# Editing a minibinder against a bacterial inositol monophosphatase family protein

The target was a bacterial inositol monophosphatase family protein.

Target sequence: MDIQKIINLVTYTQEFIKNREMAAHVKEKGLADYVTQVDIAVQNFLKKELFALAPDIQFLGEETGLQEMKAESFWILDPVNGTTNLMHDYQHSVVSLALCRQGEIVMGIVYDPFHEEVCLL

Starting binder sequence: SEDERLANLFRKFRDTARDVIFTMSPRPAEIAVESHLKMFRTIIRILFPELSEEEREEIIEELEEAIEEMREERERLQ

The two are predicted to dock like this:
């Protein structure tokens, strides 16, 4: 698994998170709706692209139960911390992604799109 | 070996939390730490299902305490 490819996919999510239409969307439908749509977009993008790279690796919490995750490989994604404190904290949002393989965490990325900072597990 | 796996998982999350706290801007770091703890809680439940809820909470509290010590250390360096 090429970590640089994963970093590139995660950092691409800034295209959804830092959308130029944010002010208009927030004015029309509110910040909570915007964050929800961003979370959906980030999740769908990463699920699609990571499936293309590694089709044998599932995402946790999609239609899959926890028992199917025990001995397999899976991704865990927290796309945006959108439900905790949305009003003045959106510009501090992060994306967190981790990969478990055979019962161990082998990769993790914490990404801050607004300061363009990445921390790795 | 089960104890070694748990210790390794804890260490990875603790070390990553340290990197977050000392390298990221303060507000995104706070949000990232909360996400990090949520992710740790989920992963420990999946990978160590034999742990009781009490045992899991003790381990999570240990990570939370380490994070608080890191925050205090960061404030002292300012």
């Amino acid at each position: 698994m090429d970590i640089q490819k994963i970093i590139n996919l995660v950092t691409y999510t800034q295209e959804f998170i830092k959308n130029r239409e944010m002010a208009a969307h927030v004015k029309e439908k509110g910040l909570a709706d915007y964050v929800t749509q961003v979370d959906i977009a980030v999740q769908n993008f990463l699920k699609k692209e990571l499936f293309a790279l590694a089709p044998d690796i599932q995402f946790l919490g999609e239609e899959t139960g926890l028992q199917e995750m025990k001995a397999e490989s899976f991704w865990i994604l927290d796309p945006v911390n959108g439900t905790t404190n949305l009003m003045h904290d959106y510009q501090h949002s992060v994306v967190s992604l981790a990969l478990c393989r055979q019962g161990e965490i082998v990769m993790g990325i914490v990404y801050d799109p607004f300061h363009e900072e990445v921390c790795l597990l | 070996s089960e104890d070694e796996r748990l210790a390794n998982l804890f260490r990875k999350f603790r070390d990553t939390a340290r990197d977050v706290i000392f390298t990221m801007s303060p507000r995104p770091a706070e949000i990232a730490v909360e996400s990090h703890l949520k992710m740790f809680r989920t992963i420990i439940r999946i990978l160590f299902p034999e742990l009781s809820e009490e045992e899991r909470e003790e381990i999570i509290e240990e990570l939370e305490e380490a994070i608080e010590e890191m925050r205090e250390e960061r404030e002292r360096l300012q």

All structures and binding changes described here were predicted by computer, not measured in the lab.

## Variant 1: D19V+P28S+M39I

The predicted change in binding for D19V+P28S+M39I, relative to the starting design, was an increase. In the binder's first helix, Asp19 had only grazed the target, whereas Val19 rested against target Leu121. In the second helix, Pro28 had lain against target His92, Asp112 and His115; Ser28 supplied a hydroxyl and hydrogen-bonded to target Asp112 and Glu117. Further along that helix, branched Ile39 kept methionine's contacts with target Ile76 and Ser96 but exchanged Leu97 and Ala98 for Asp78.

Better packing and new hydrogen bonds may both have helped, though no edit was tested alone. All three were carried forward as the baseline.

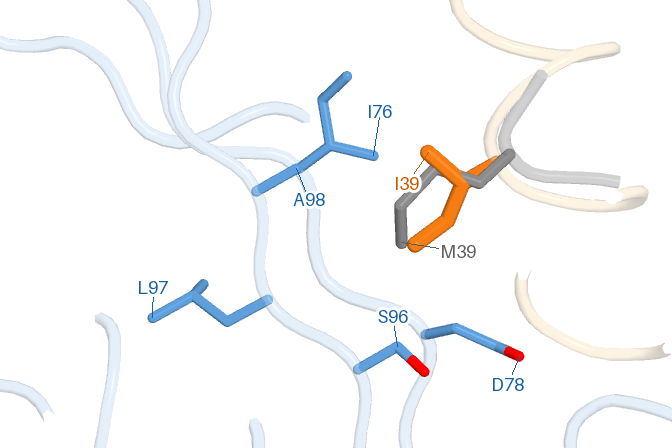
M39I beside target Ile76, Asp78, Ser96, Leu97 and Ala98, with the old side chain gray, the new one orange and target residues blue. Each close-up shows one of several predicted models, with close polar atoms joined by dashes; the description keeps to bonds found in a majority of the models.

## Variant 2: E34D+I39A

Against the baseline, the computed binding outcome for E34D+I39A was a large loss. Binder Glu34, in the second helix, had merely brushed target Thr84, while Ile39 had sat against target Ile76, Asp78 and Ser96. The variant could not be placed reliably on the target, so its contacts offered no explanation. Removing most of the nonpolar side chain at 39 seemed the likelier cause. Neither edit was kept.

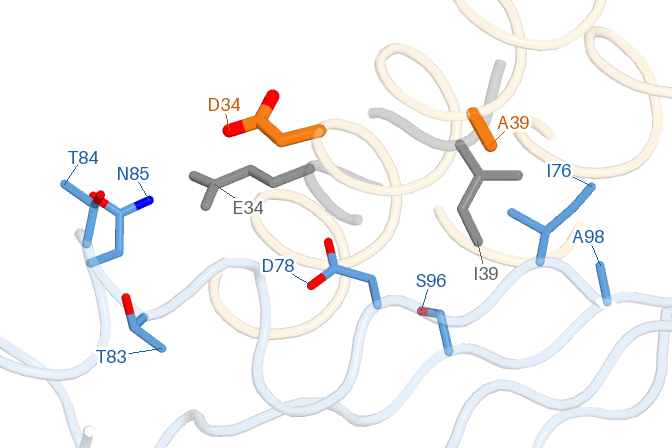
I39A and E34D with target Ile76, Asp78, Thr84 and Ser96.

## Variant 3: R27K+E34N+L47M

Given R27K+E34N+L47M, the variant was expected to fall short of the baseline in binding. Early in the binder's second helix, Arg27 had touched target His92 and hydrogen-bonded to His115; Lys27 retained only packing with His115. Binder Asn34 made no lasting contact. Late in the helix, Leu47 had met target Phe74 and Gly103, but the more flexible Met47 met only Gly103. Thinner packing may have been responsible, and the baseline stood.

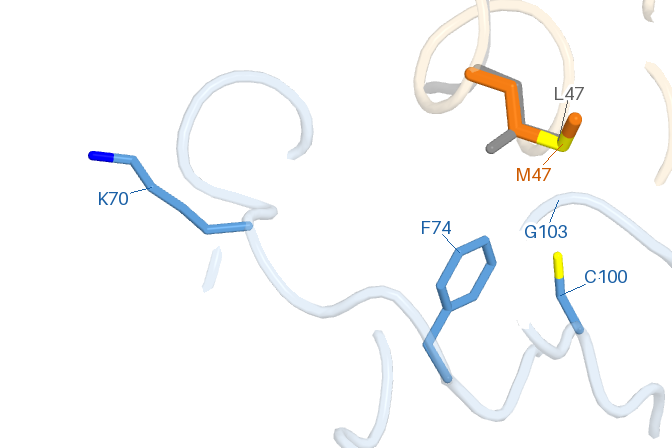
L47M with target Lys70, Phe74, Cys100 and Gly103.

## Variant 4: V19L+I39Y

For V19L+I39Y, the modelled change in binding was a large decrease. Binder Val19 had leaned on target Leu121, and Ile39 on the strands bearing target Ile76 and Ser96. No trustworthy arrangement of the new complex emerged. Tyrosine may have been too bulky against those strands, although a cost from Leu19 could not be excluded. Both edits were dropped.

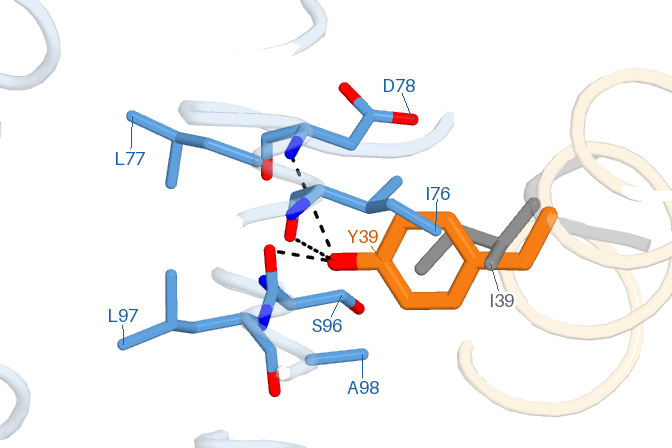
I39Y with target Ile76, Leu77, Asp78, Ser96, Leu97 and Ala98.

## Variant 5: M24I+R27K

The predicted binding outcome for M24I+R27K was a loss relative to the baseline. In the loop between the binder's helices, Met24 had reached target Val110 and Cys119. Ile24 instead met the charged target Glu117, to which binder Ser25 and Ser28 both lost hydrogen bonds. Binder Lys27 kept target His92 but lost His115. A long, unbranched side chain at 24 may have been better able to reach the nonpolar patch without disturbing its neighbors. The baseline was retained.

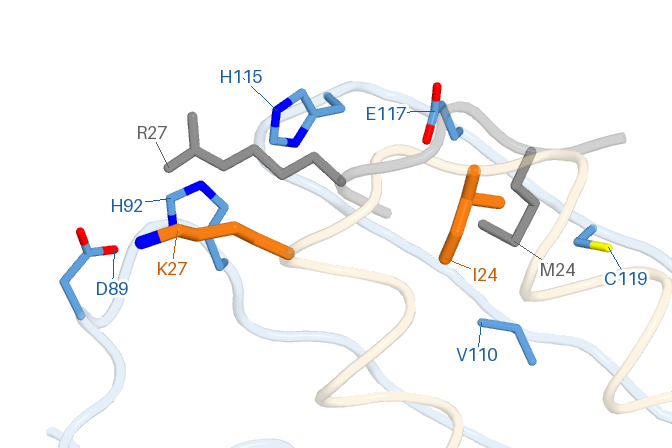
M24I and R27K with target His92, Val110, His115, Glu117 and Cys119.

## Variant 6: T16A+E34Q

With T16A+E34Q, the variant was expected to roughly equal the baseline in binding. Ala16, in the binder's first helix, touched target Leu121 as threonine had, suggesting that this nonpolar contact needed no hydroxyl. Binder Gln34 gave up only a marginal contact with target Thr84. Elsewhere, binder Lys12 gained a salt bridge to target Glu104, without evident net benefit. The edits were not adopted.

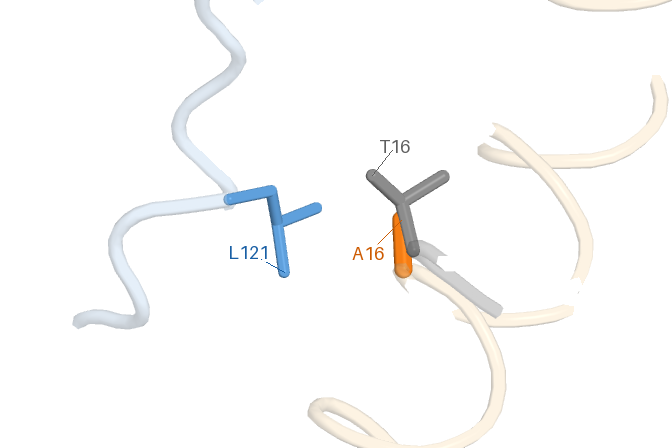
T16A with target Leu121.

## Variant 7: L9F+R27Q+S35T

The computed change in binding for L9F+R27Q+S35T was a decrease. In the binder's first helix, Phe9 lost leucine's faint contact with target Ile105. Binder Gln27 still hydrogen-bonded to target His115 but left His92. Midway along the second helix, Ser35 had hydrogen-bonded to target Asp78 and Ser96; Thr35 kept the Asp78 bond but only pressed against Ser96 and Val94. Its extra methyl group may have hindered placement of the hydroxyl, though the other edits could have contributed. None was kept.

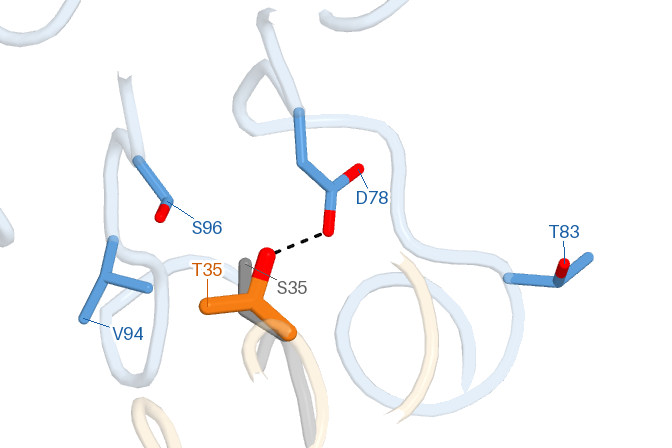
S35T with target Asp78, Thr83, Val94 and Ser96.

## Variant 8: K12Q+V20S+S35M

Compared with the baseline, K12Q+V20S+S35M gave a large loss in predicted binding. In the binder's first helix, Gln12 replaced packing against target Ile105 with a hydrogen bond to its backbone, and the small, polar Ser20 lost valine's contact with target Leu121. Binder Met35 reached target Val94, Ser96 and Val110 but had no hydroxyl for Asp78 and Ser96. The new contacts apparently could not repay the lost packing and hydrogen bonds, and the variant was set aside.

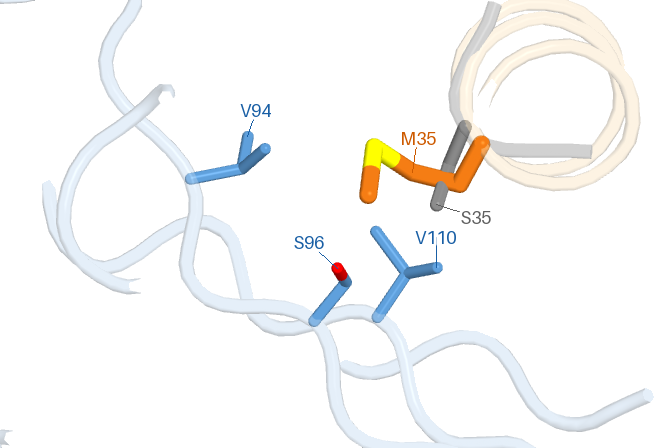
S35M with target Val94, Ser96 and Val110, the old binder superimposed on the new pose.

## Variant 9: A32M+S35M

Given A32M+S35M, the variant was expected to fall far short of the baseline in binding. Ala32, in the binder's second helix, had lain just within reach of target Val94 and Val110, a turn from the hydrogen-bonding Ser35. The variant's position on the target was too uncertain to assign contacts. Long methionines plausibly crowded this close approach, besides removing the serine hydroxyl. The baseline was unchanged.

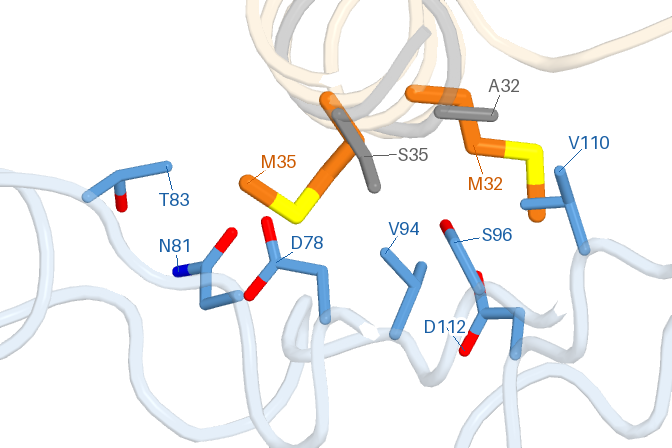
S35M and A32M with target Asp78, Val94, Ser96 and Val110.

## Variant 10: N8K+F40Y

The predicted change in binding for N8K+F40Y was an increase. Neither Asn8, in the binder's first helix, nor Phe40, in its second, had engaged the target consistently. The longer, positive Lys8 formed a salt bridge with target Glu104, and Tyr40 settled against target Ile105, which binder Phe13 ceased to touch. The backbone of binder Ile31 also gained a hydrogen bond to target Asn81.

Recruiting idle positions while preserving the central contacts probably helped, but neither edit could be credited alone. This variant became the baseline.

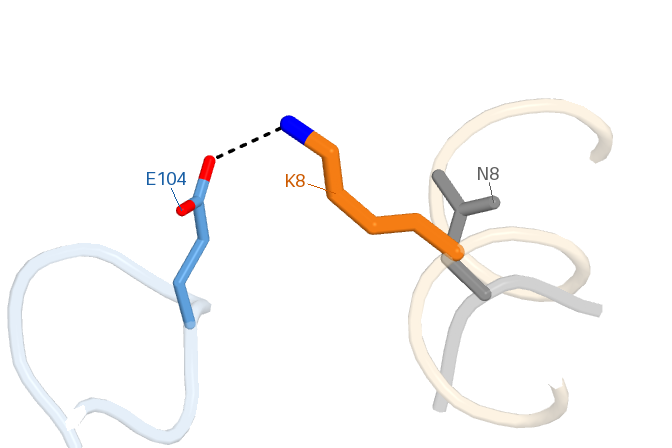
N8K with target Glu104.

## Variant 11: K12W+I39E

Against the new baseline, the modelled binding outcome for K12W+I39E was a large loss. Binder Trp12 extended beyond lysine's partner, target Ile105, to Met107, Gly108 and Leu121. Binder Glu39 hydrogen-bonded to target Ser96 but replaced isoleucine's packing with a negative charge near target Asp78. Binder Ser35 also lost its bond to Ser96, and Tyr40 its contact with Ile105. Charge repulsion at the center probably outweighed any benefit from tryptophan. Both edits were discarded.

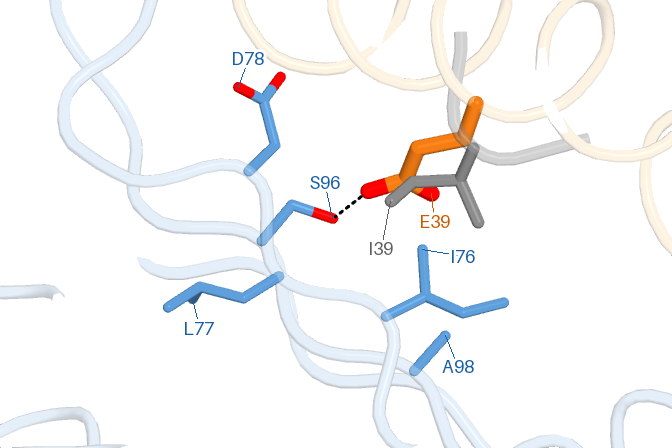
I39E with target Ile76, Leu77, Asp78, Ser96 and Ala98.

## Variant 12: S35G+I39F

With S35G+I39F, binding was expected to fall well below the baseline. Binder Gly35 lost serine's hydrogen bonds to target Asp78 and Ser96, and glycine also tends to destabilize helices. Binder Phe39 left target Leu77 and spread onto Leu97 and Ala98, while binder Glu34 and Lys38 lost hydrogen bonds to target Asn81. The missing hydroxyl, the bulky ring or both may have unsettled the helix. Neither edit was retained.

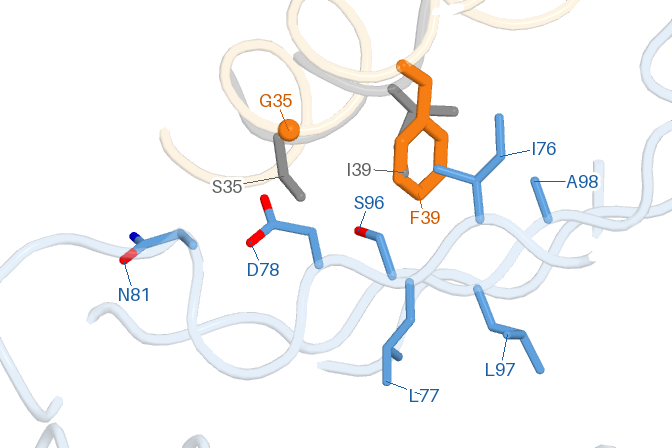
I39F and S35G with target Ile76, Asp78, Asn81, Ser96, Leu97 and Ala98.

## Variant 13: V20L+R27P+K38Y

For V20L+R27P+K38Y, there was essentially no change in computed binding. Binder Leu20 added target Val110 and Cys119 to valine's contact with Leu121, while binder Pro27 kept target His115 but lost His92. In the second helix, Tyr38 lay against target Asp78 and Thr83 without lysine's hydrogen bond to Asn81. Added packing may have offset lost polar contacts, and arginine at 27 appeared dispensable. The baseline stayed in place.

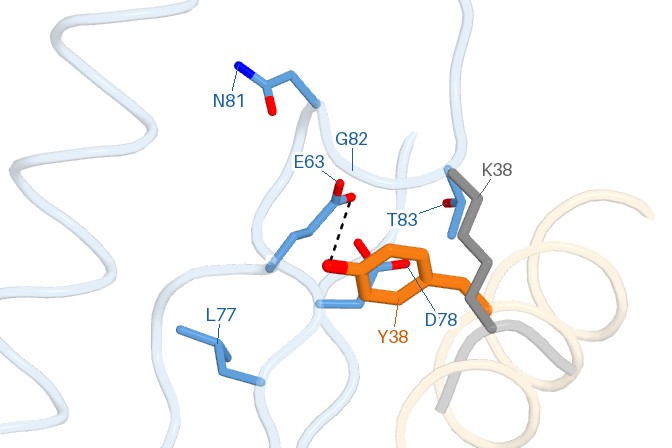
K38Y with target Asp78, Asn81, Gly82 and Thr83.

## Variant 14: E30Q+I31Y+A32V

The predicted binding outcome for E30Q+I31Y+A32V was a large loss against the baseline. In the binder's second helix, Ile31 had nestled among target Asn81, Gly82, His92 and Val94. Tyr31 kept only His92 of these, although it hydrogen-bonded to target Asp89. Binder Val32 pressed on target Val110, and Gln30 lost a slight contact with target His92. Binder Ser25 also lost its bonds to target Glu117, suggesting that added bulk at 31 or 32 displaced the nearby loop. The edits were dropped.

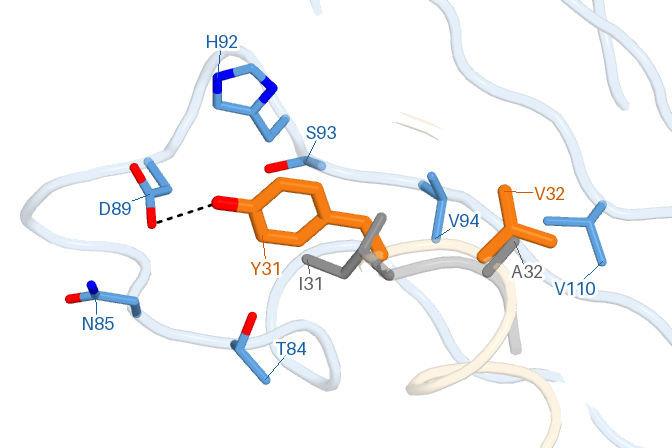
I31Y and A32V with target Asp89, His92, Val94 and Val110.

## Variant 15: K8E+I31A

Given K8E+I31A, the variant was expected to bind about as well as the baseline. Binder Glu8 lost the salt bridge to target Glu104, and Ala31 retained only target Val94 among isoleucine's partners. The contacts did not explain why these losses cost so little. The result did caution against attributing variant 10's improvement to the salt bridge alone. The baseline kept Lys8 and Ile31.

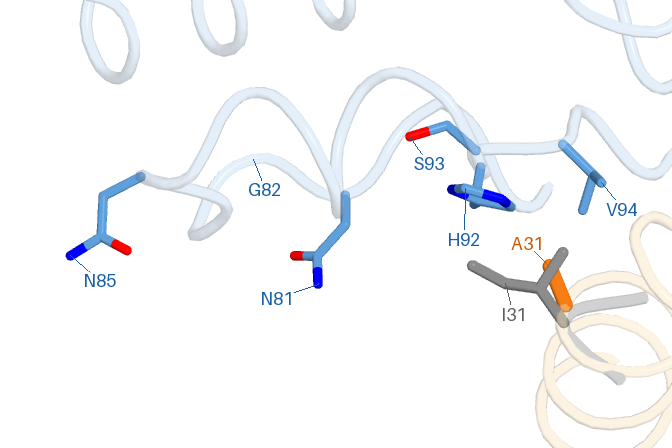
I31A with target Asn81, Gly82, His92 and Val94.

## Variant 16: R27E+I46V

The modelled change in binding for R27E+I46V was negligible. Despite its reversed charge, binder Glu27 still touched target His115, though no longer His92. Late in the second helix, the shorter Val46 kept target Phe74 but lost isoleucine's contact with Leu60. Both positions seemed to lie at tolerant edges of the interface. Neither edit was carried forward.

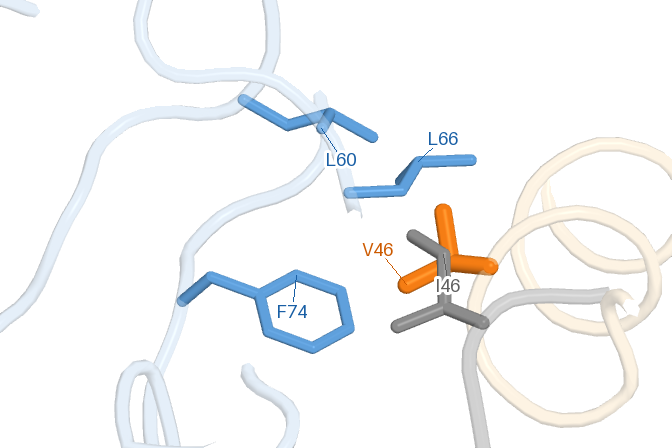
I46V with target Leu60, Leu66 and Phe74.

## Variant 17: S35T+L47F

With S35T+L47F, the variant was expected to fall far short of the baseline in binding. Binder Thr35 again kept the hydrogen bond to target Asp78 and lost that to Ser96. Binder Phe47 added target Lys70 and Phe74 to leucine's partners, Cys100 and Gly103, while binder Ile31 came away from target Asn81. The recurring loss of the Ser96 bond implicated threonine, though the larger ring may also have shifted the helix. The edits were not kept.

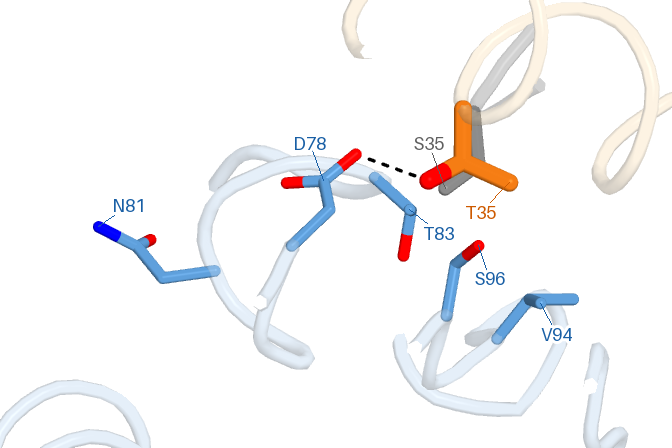
S35T with target Asp78, Asn81, Thr83, Val94 and Ser96.

## The final design: N8K+D19V+P28S+M39I+F40Y

The best design was variant 10, which included the edits of variant 1. It was predicted to bind far better than the starting design, with a confidently modelled interface.

Final binder sequence: SEDERLAKLFRKFRDTARVVIFTMSPRSAEIAVESHLKIYRTIIRILFPELSEEEREEIIEELEEAIEEMREERERLQ

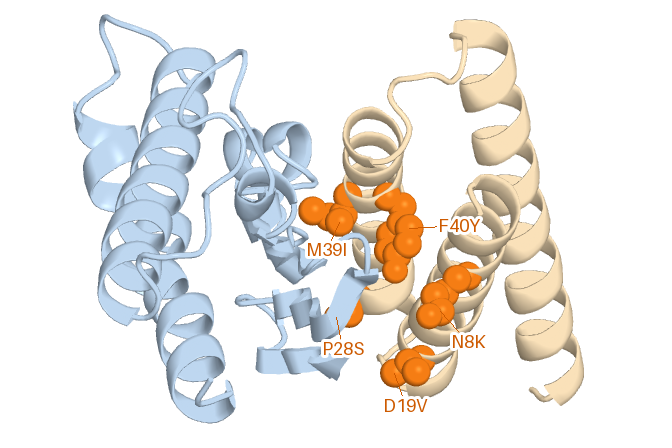
The whole final complex, with the target pale blue, the binder pale orange and side chains that differ from the start as orange spheres.

## What the predictions favored

At the center of the interface, the predictions favored serine at binder position 35, hydrogen-bonded to target Asp78 and Ser96, and a medium-sized aliphatic residue, isoleucine, at 39 against target Ile76 and its neighbors. Every variant that replaced Ser35 or Ile39 fared worse, although each carried other edits too.

Around the binder's loop, they favored Met24 against target Val110 and Cys119, with serines at 25 and 28 bonding to the acidic patch of target Asp112 and Glu117. Nonpolar packing flanked this region: binder Val19 and Val20 on target Leu121, binder Tyr40 and Ile43 on target Ile105, and binder Leu47 on target Cys100 and Gly103. Binder positions 8, 16, 27, 34, 38 and 46 each accepted some substitution, as did 20 with leucine and 31 with alanine.

The predictions argued against an acidic, aromatic or very small residue at binder position 39, against replacing Ser35 even with threonine, and, more tentatively, against added bulk at 31 and 32 or replacing Met24 or Leu47. Larger side chains often touched more of the target, but did not improve predicted binding when the central hydrogen bonds were lost.